A lone phenylalanine stands out among the aliphatic and charged side chains of a mostly helical site on the toxin ParE1/3/4, the target of this 79-residue minibinder. Every structure and binding outcome described here is computed rather than measured.

Target sequence: MTRLTVSAEAQVDLDGIAEYIARDNLAAAEQFVDKLAGMFDRLCEGPGIGSPRDDLMPGLRGRAFGSYIIYYLARHEVLEIVRVIHGARDQAKIFGALPNPSD

Starting binder: SAELKRVLRRALRARVIEGMAELLGEPGHPVVLELRAIDDKEEFRAAAERVLDGIDEDSLSPRKRKIVAEIRKTLARFQ

In silico complex, binder last:
Amino acid sequence: MTRLTVSAEAQVDLDGIAEYIARDNLAAAEQFVDKLAGMFDRLCEGPGIGSPRDDLMPGLRGRAFGSYIIYYLARHEVLEIVRVIHGARDQAKIFGALPNPSD
Amino acid sequence: SAELKRVLRRALRARVIEGMAELLGEPGHPVVLELRAIDDKEEFRAAAERVLDGIDEDSLSPRKRKIVAEIRKTLARFQ
């Protein structure tokens, strides 16, 4: 069974999104979390349903989820959620701020 | 999943704290600061409920009564 992990950066992403939604609509925040849990389960069952994004980070995959993109790495029965970012943001700029392997 | 339940709990917690700050008139109110320091979810819920139980709701403006009702509704969703 694939184990799910959530990076520290992704936890901050998710906290901000959930707080933003809950400010205006508590039920919408609950629904967002429920639907996201279902999507994480699907990614664990079949990590290939997202698109490769090696342009952002070696081995990275991305999957659209509403207005957001779920970025993840799949390694040896571990699925790591790396970031969850609004699709309108500059993805390359956001990942450029993360440590990258040199060369 | 446990990760996502924690995300929701933190969002609900933040909403309670914002509501308390609005109710009590300032984010730096000693009661608000005390609530921010509580990490345990059951301890936080119990402390927040004790604050609300000590309020004379009949003396509140309609706006503040609505704030109290929203805080109670949010606390009821803690799991």
């Amino acid at each position: 069974m694939t184990r799910l992990t959530v990076s520290a950066e992704a936890q901050v992403d998710l906290d901000g999104i959930a707080e933003y939604i809950a400010r205006d609509n508590l039920a919408a925040a609950e629904q967002f979390v429920d639907k996201l849990a279902g999507m994480f389960d699907r990614l664990c069952e079949g990590p290939g349903i997202g698109s490769p994004r090696d342009d952002l980070m070696p081995g990275l995959r991305g999957r659209a989820f509403g207005s957001y993109i779920i970025y993840y790495l799949a390694r040896h029965e571990v699925l790591e959620i790396v970031r969850v970012i609004h699709g309108a943001r500059d993805q390359a700029k956001i990942f450029g701020a993360l440590p990258n392997p040199s060369d | 999943s446990a990760e996502l339940k924690r995300v929701l709990r933190r969002a609900l917690r933040a909403r309670v704290i914002e509501g308390m700050a609005e109710l009590l008139g300032e984010p730096g109110h000693p009661v608000v600061l005390e609530l921010r320091a509580i990490d345990d979810k059951e301890e936080f819920r119990a402390a927040a409920e004790r604050v609300l139980d000590g309020i004379d709701e009949d003396s509140l403006s309609p706006r503040k009564r609505k704030i109290v009702a929203e805080i109670r509704k949010t606390l009821a969703r803690f799991q």

The binder lays its first helix along the site, and Arg77 reaches across from its fourth. Each design is built from the parent, meaning the best binder so far, and all changes are made to the binder.

The first design puts tyrosine in place of Leu4, isoleucine in place of Arg10 and glycine in place of Ala14, all in the first helix. On the target, the leucine meets Leu36, Ala37 and Phe40, the arginine forms a salt bridge with Asp15, and the alanine touches Glu19. Relative to the parent, predicted binding deteriorates. No reliable pose emerges, so crowding, a lost charge pair and a helix loosened by glycine all remain possible causes.

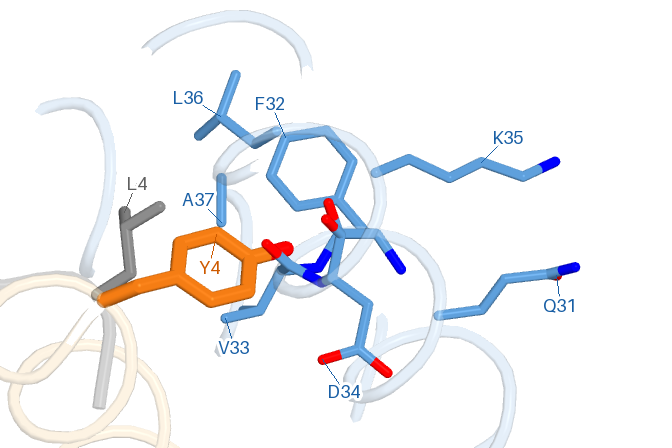
Tyrosine (orange) in place of Leu4 (gray), overlaid on the parent's pose near target Val33, Leu36 and Ala37 (blue). These views use one predicted model apiece and draw its polar contacts as dashes; the discussion ignores those that don't recur across predictions.

Next comes phenylalanine in place of Arg77, which lies against target Leu26 and pairs with target Glu30. With this change, modelled binding is down against the parent. The binder cannot be placed with confidence; plausibly, an uncharged ring is a poor substitute for the salt bridge.

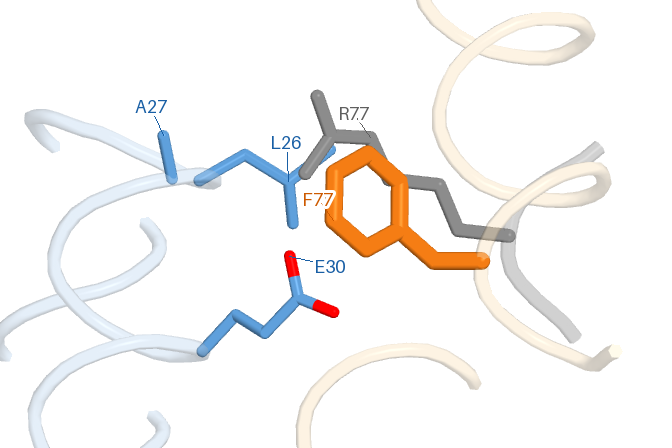
Phenylalanine in place of Arg77, with target Leu26, Ala27 and Glu30.

Another design has leucine in place of Glu3, aspartate in place of Val7 and alanine in place of Val51. Glu3 touches target Val6, Val7 touches target Leu14, and Val51, in the third helix, has no lasting target contact. Once these are introduced, the binder is predicted to become weaker. Its pose is uncertain. A charge beside the target's leucine could be costly, but that change is not tested alone.

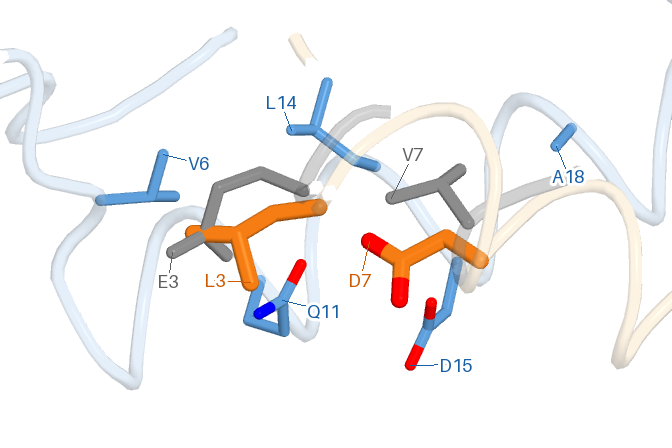
Aspartate in place of Val7 and leucine in place of Glu3, near target Val6, Leu14 and Asp15.

Threonine in place of Val7 keeps a branched shape beside target Leu14 while adding a hydroxyl. The computed call is no real difference, and the parent stays. Threonine retains that contact and hydrogen-bonds to target Gln11 and Asp15, perhaps just repaying the cost of taking its hydroxyl out of water.

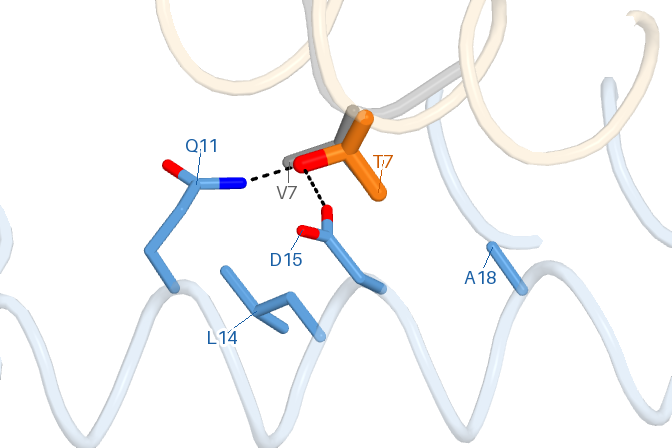
Threonine in place of Val7, with target Gln11, Leu14 and Asp15.

A design with valine in place of Ala14 enlarges the side chain resting on target Glu19. Toward the target, it is predicted to be much the stronger binder, and it becomes the parent. Valine still touches Glu19, while binder Arg6 gains a salt bridge with target Asp15. The extra bulk may seat the helix more snugly, though the contacts only partly explain so large a gain.

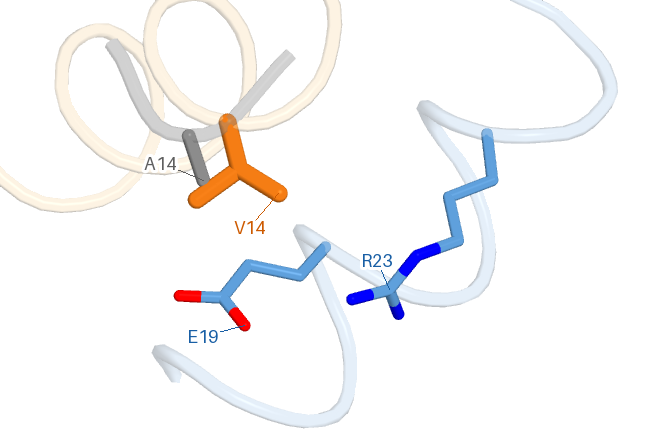
Valine in place of Ala14, with target Glu19 and Arg23.

Now consider tyrosine in place of Arg77, the partner of target Glu30 and neighbour of target Leu26. It would seem that this leaves predicted affinity lower. The ring contacts target Leu26, Ala27 and Glu30 but cannot form a salt bridge, a likely reason for the drop. Binder Arg6 also loses its bridge to target Asp15, and binder Leu12 leaves target Leu26.

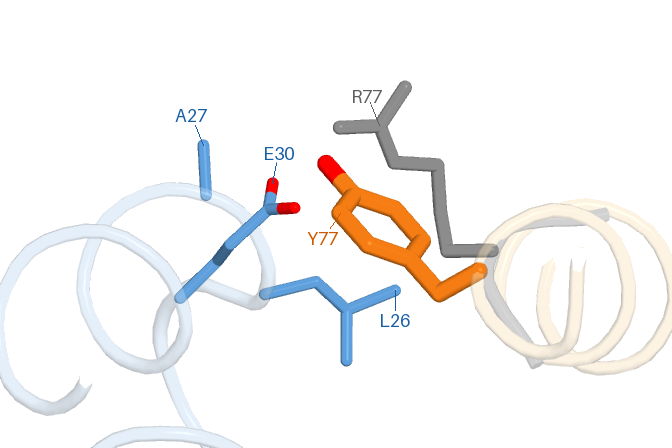
Tyrosine in place of Arg77, with target Leu26, Ala27 and Glu30.

Methionine in place of Glu3 alters the residue lying against target Val6. Relative to the parent, computed binding improves, and the change is carried forward. Met3 reaches both Val6 and Phe40 of the target, suggesting that a flexible, nonpolar chain suits this patch better than a carboxylate. Among other adjustments, binder Leu4 trades target Phe40 for Val33, binder Val14 gains target Ala22, and binder Leu8 eases away from target Ala29 and Glu30.

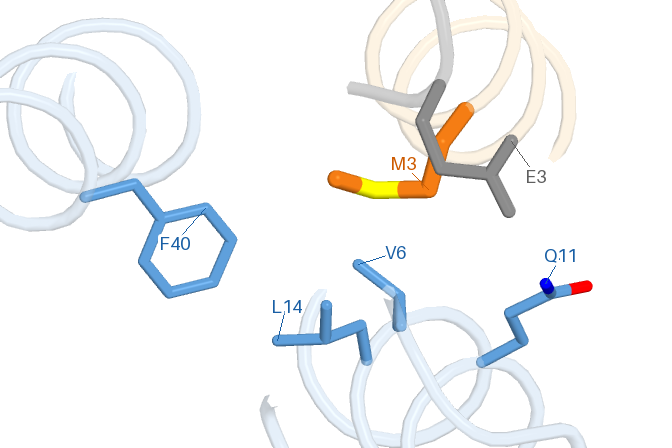
Methionine in place of Glu3, with target Val6, Leu14 and Phe40.

The next design combines valine in place of Leu4, isoleucine in place of Val7 and leucine in place of Arg10. In the parent, Leu4 meets target Val33, Leu36 and Ala37, Val7 meets target Leu14, and Arg10 lies along target Asp15 while pairing with target Glu19. Predicted binding is sharply down. Val4 keeps only target Val33, which Ile7 now also reaches, and Leu10 touches target Asp15 with no salt bridge. Binder Met3 and Ala11 lose target Val6 and Ala18, respectively. Shorter reach and lost charge could both contribute.

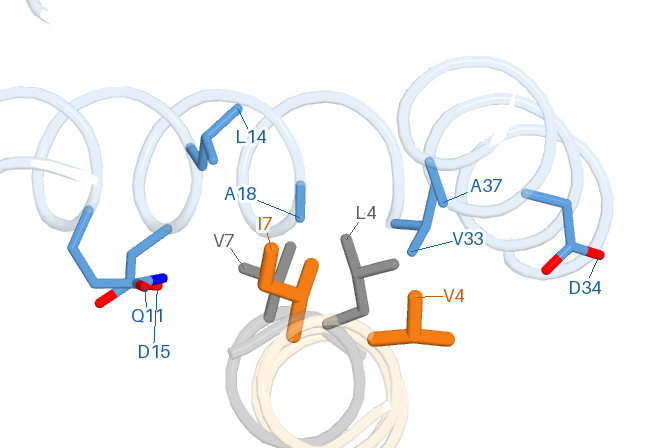
Isoleucine in place of Val7 and valine in place of Leu4, near target Leu14, Val33 and Ala37.

Leucine in place of Arg15 replaces a side chain that hydrogen-bonds to the target backbone at Ala22 and Arg23 and leans on target Ala22 and Leu26. Once it is introduced, the binder is expected to be weaker. The pose shifts: Leu15 meets target Leu26, Ala29 and Glu30, while binder Met3 leaves target Phe40 and picks up the target's Leu4 and Thr5. The hydrogen bonds may have helped hold this parent in register.

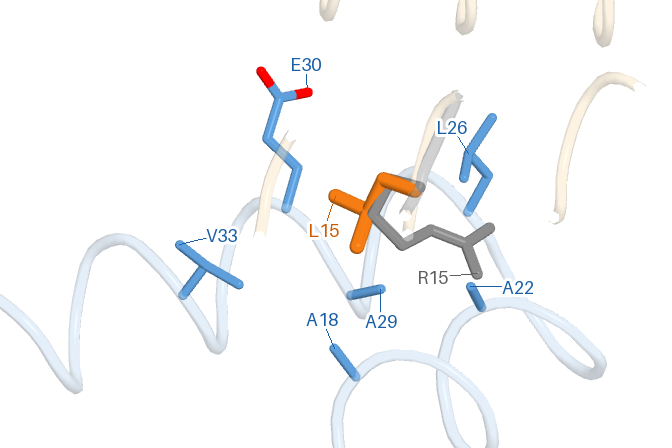
Leucine in place of Arg15, with the parent overlaid on the new pose near target Ala22, Leu26, Ala29 and Glu30.

Tyrosine in place of Arg77 returns, now in the parent carrying Met3, where the arginine still pairs with target Glu30. The computed call is worse. Tyrosine touches target Leu26 and Glu30, and contacts along the first helix rearrange, with Met3 losing target Phe40. Again, ring contact appears not to compensate for the missing charge.

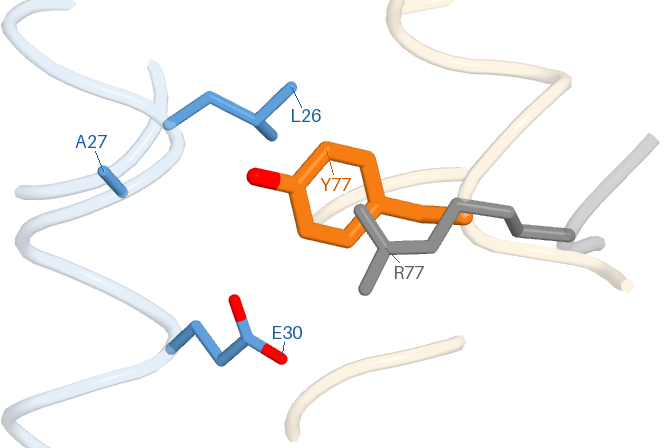
Tyrosine in place of Arg77, beside target Leu26, Ala27 and Glu30.

Another design has tyrosine in place of Arg10, which spans target Asp15 and Glu19 and forms a salt bridge with the latter. It is modelled as a far weaker binder than the parent. Tyrosine touches only Asp15, while binder Met3 and Val14 lose target Phe40 and Ala22, respectively. This single change suggests that the acidic pair favors a positive partner.

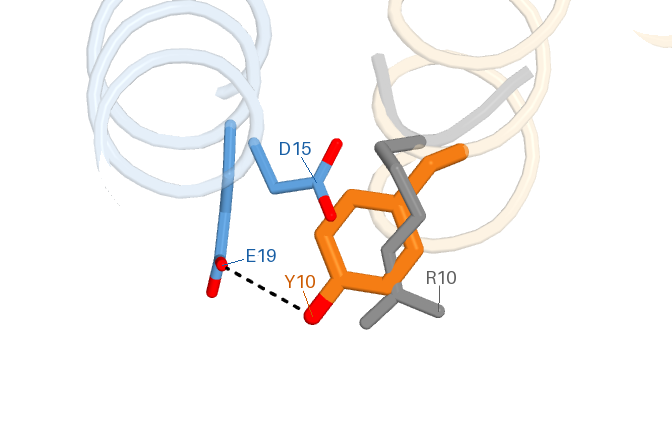
Tyrosine in place of Arg10, with target Asp15 and Glu19.

Aspartate in place of Arg77 reverses the charge paired with target Glu30. It would seem to leave predicted affinity much lower. Two negative groups now sit close together, and repulsion on top of the lost salt bridge would explain why aspartate costs more than the aromatic replacements.

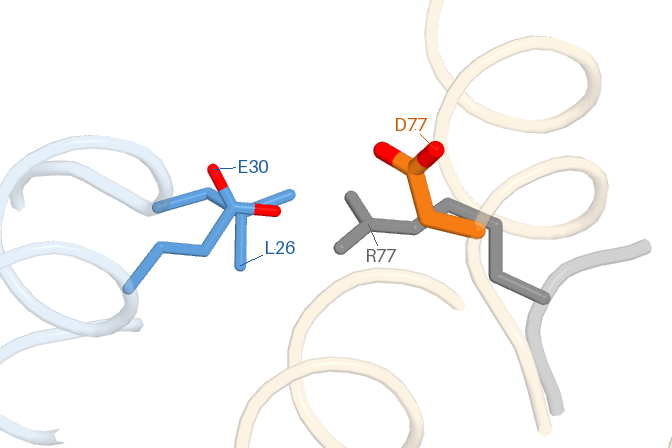
Aspartate in place of Arg77, with target Leu26 and Glu30.

Next come methionine in place of Leu4, phenylalanine in place of Leu8 and leucine in place of Arg15. Leu4 contacts target Val33, Leu36 and Ala37, Leu8 only grazes target Glu30 and Val33, and Arg15 holds the target backbone at Ala22 and Arg23. Predicted binding improves, and all three changes pass into the new parent.

Met4 keeps the leucine's contacts and adds target Leu14 and Phe40. Phe8 covers target Ala29, Glu30 and Val33, Leu15 rests against target Ala22 and Arg23, and binder Arg10 pairs with target Asp15. Since Leu15 alone is unfavorable, fuller packing at positions 4 and 8 may offset its cost or alter its setting, but no single change can claim the gain.

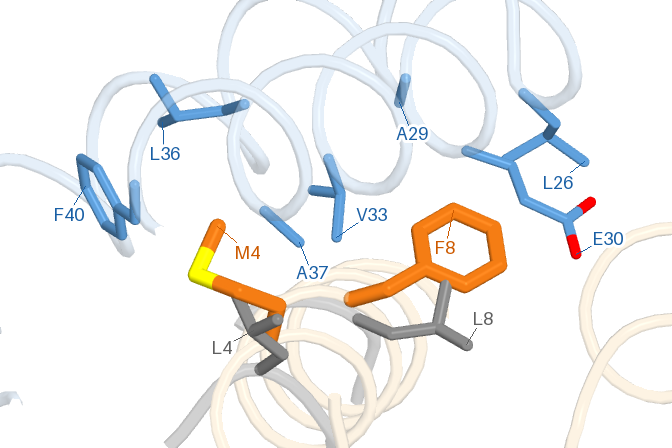
Methionine in place of Leu4 and phenylalanine in place of Leu8, near target Ala29, Val33, Leu36 and Phe40.

Glutamine in place of Arg65 removes a charge from a fourth-helix position with no persistent target contact. Modelled binding is essentially flat, so the parent is retained. Glutamine also stays clear of the target, which probably accounts for the indifference.

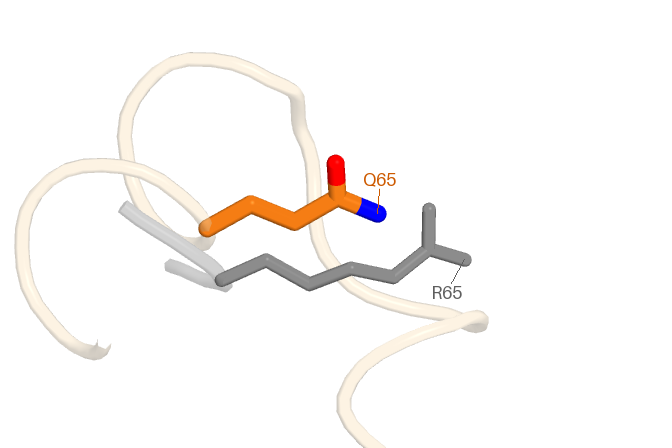
Glutamine in place of Arg65, with no target residue near enough to draw.

The following design has arginine in place of Lys5, of Lys66 and of Gln79. Lys5 just brushes target Val33, while Lys66 in the fourth helix and Gln79 at the chain's end make no regular target contact. Once these are introduced, the binder is predicted to become far weaker. None of the new arginines engages the target steadily, and the contacts do not explain the loss.

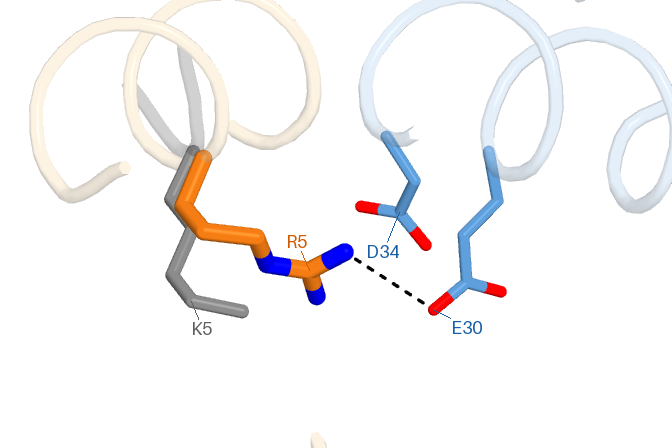
Arginine in place of Lys5, with target Glu30 and Asp34.

Glutamate in place of Lys73 reverses a charge on the fourth helix, where the lysine leans against target Leu26. The computed call is about the same, and the change is not kept. Glutamate touches Leu26 too, so this contact probably depends on the side chain's carbon stem more than its charged tip.

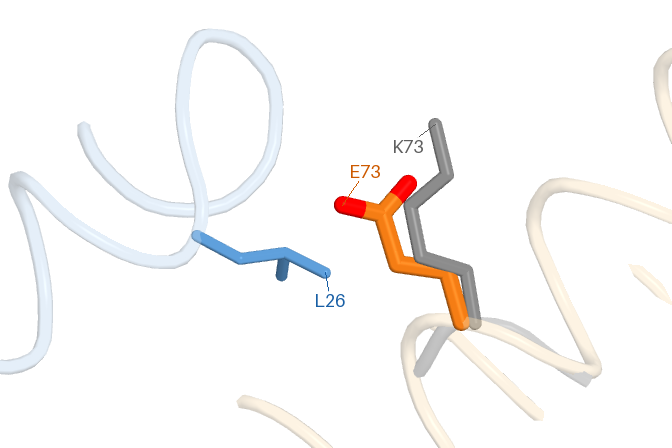
Glutamate in place of Lys73, with target Leu26.

Another design carries glycine in place of Phe8, leucine in place of Arg10 and alanine in place of Leu15. On the target, the phenylalanine covers Ala29, Glu30 and Val33, the arginine pairs with Asp15, and the original leucine meets Ala22 and Arg23. The result is predicted to be a much weaker binder. No dependable pose is found, plausibly because nonpolar surface, a salt bridge and helix stability are given up together.

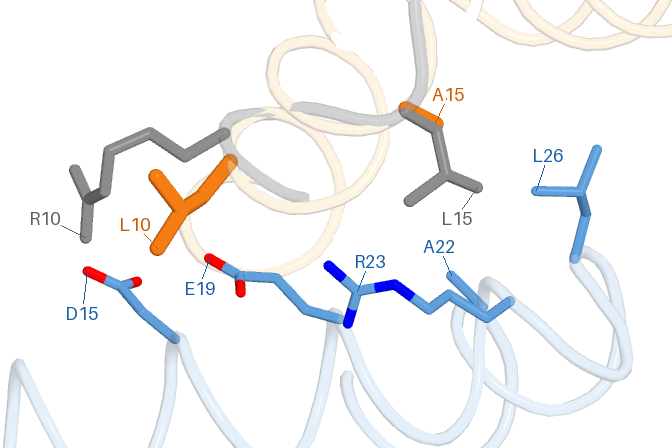
Alanine in place of Leu15 and leucine in place of Arg10, overlaid on the parent's pose near target Asp15, Glu19, Ala22 and Arg23.

Leucine in place of Ala11 enlarges a residue facing target Ala18 and Glu19. It would seem to leave predicted affinity about where it was, and the parent stands. The binder adopts a different pose, with Leu11 against target Leu14 and Val33. The larger side chain may be accommodated by exchanging one fit for a comparable one.

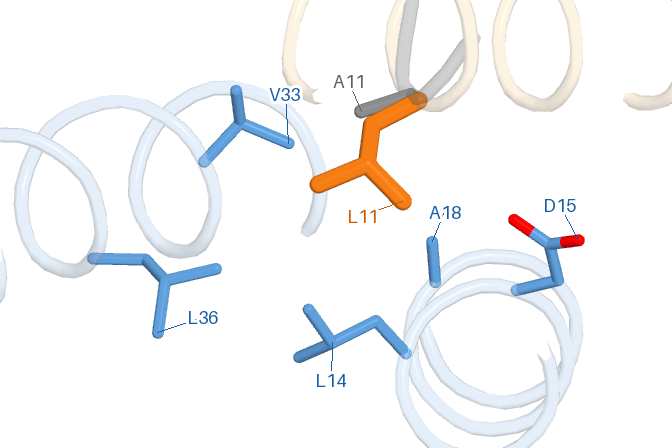
Leucine in place of Ala11, with the parent overlaid on the new pose near target Leu14, Ala18 and Val33.

The best design overall has methionine in place of both Glu3 and Leu4, phenylalanine in place of Leu8, valine in place of Ala14 and leucine in place of Arg15. It is predicted to bind far better than the start, with a confidently modelled interface.

Final binder: SAMMKRVFRRALRVLVIEGMAELLGEPGHPVVLELRAIDDKEEFRAAAERVLDGIDEDSLSPRKRKIVAEIRKTLARFQ

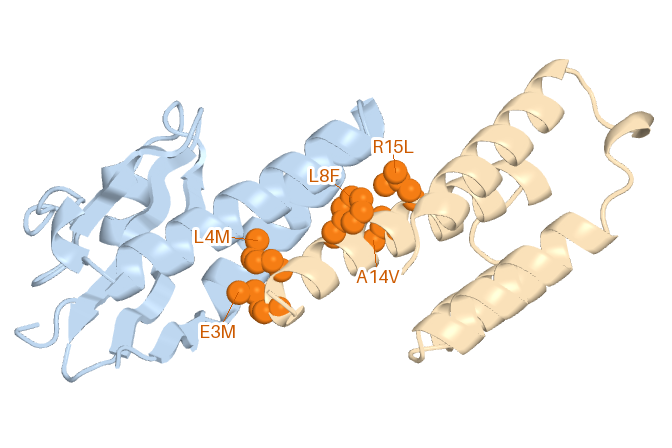
The final complex, with the target pale blue, the binder pale orange and side chains that differ from the start as orange spheres.

Against this target, the predictions favor a first helix with a well-filled nonpolar face. That means long, flexible side chains at binder positions 3 and 4 around target Phe40, valine or threonine at 7 beside target Leu14, and valine over alanine at 14. Methionine at 4, an aromatic ring at 8 and leucine at 15 are supported only as a set. Alanine suffices at 11, where leucine alters the pose without a predicted gain.

Around that face, the predictions favor complementary charges: arginine at 10 for target Asp15 or Glu19, and arginine at 77 for target Glu30. Binder Glu18 also pairs with target Arg23, though no design tests it, while positions 65 and 73 tolerate the changes tried. The predictions disfavor uncharged replacements for Arg10 or Arg77, an acid facing target Glu30, leucine at 15 without its companion changes, and combinations that shrink the nonpolar face or put a charge into it.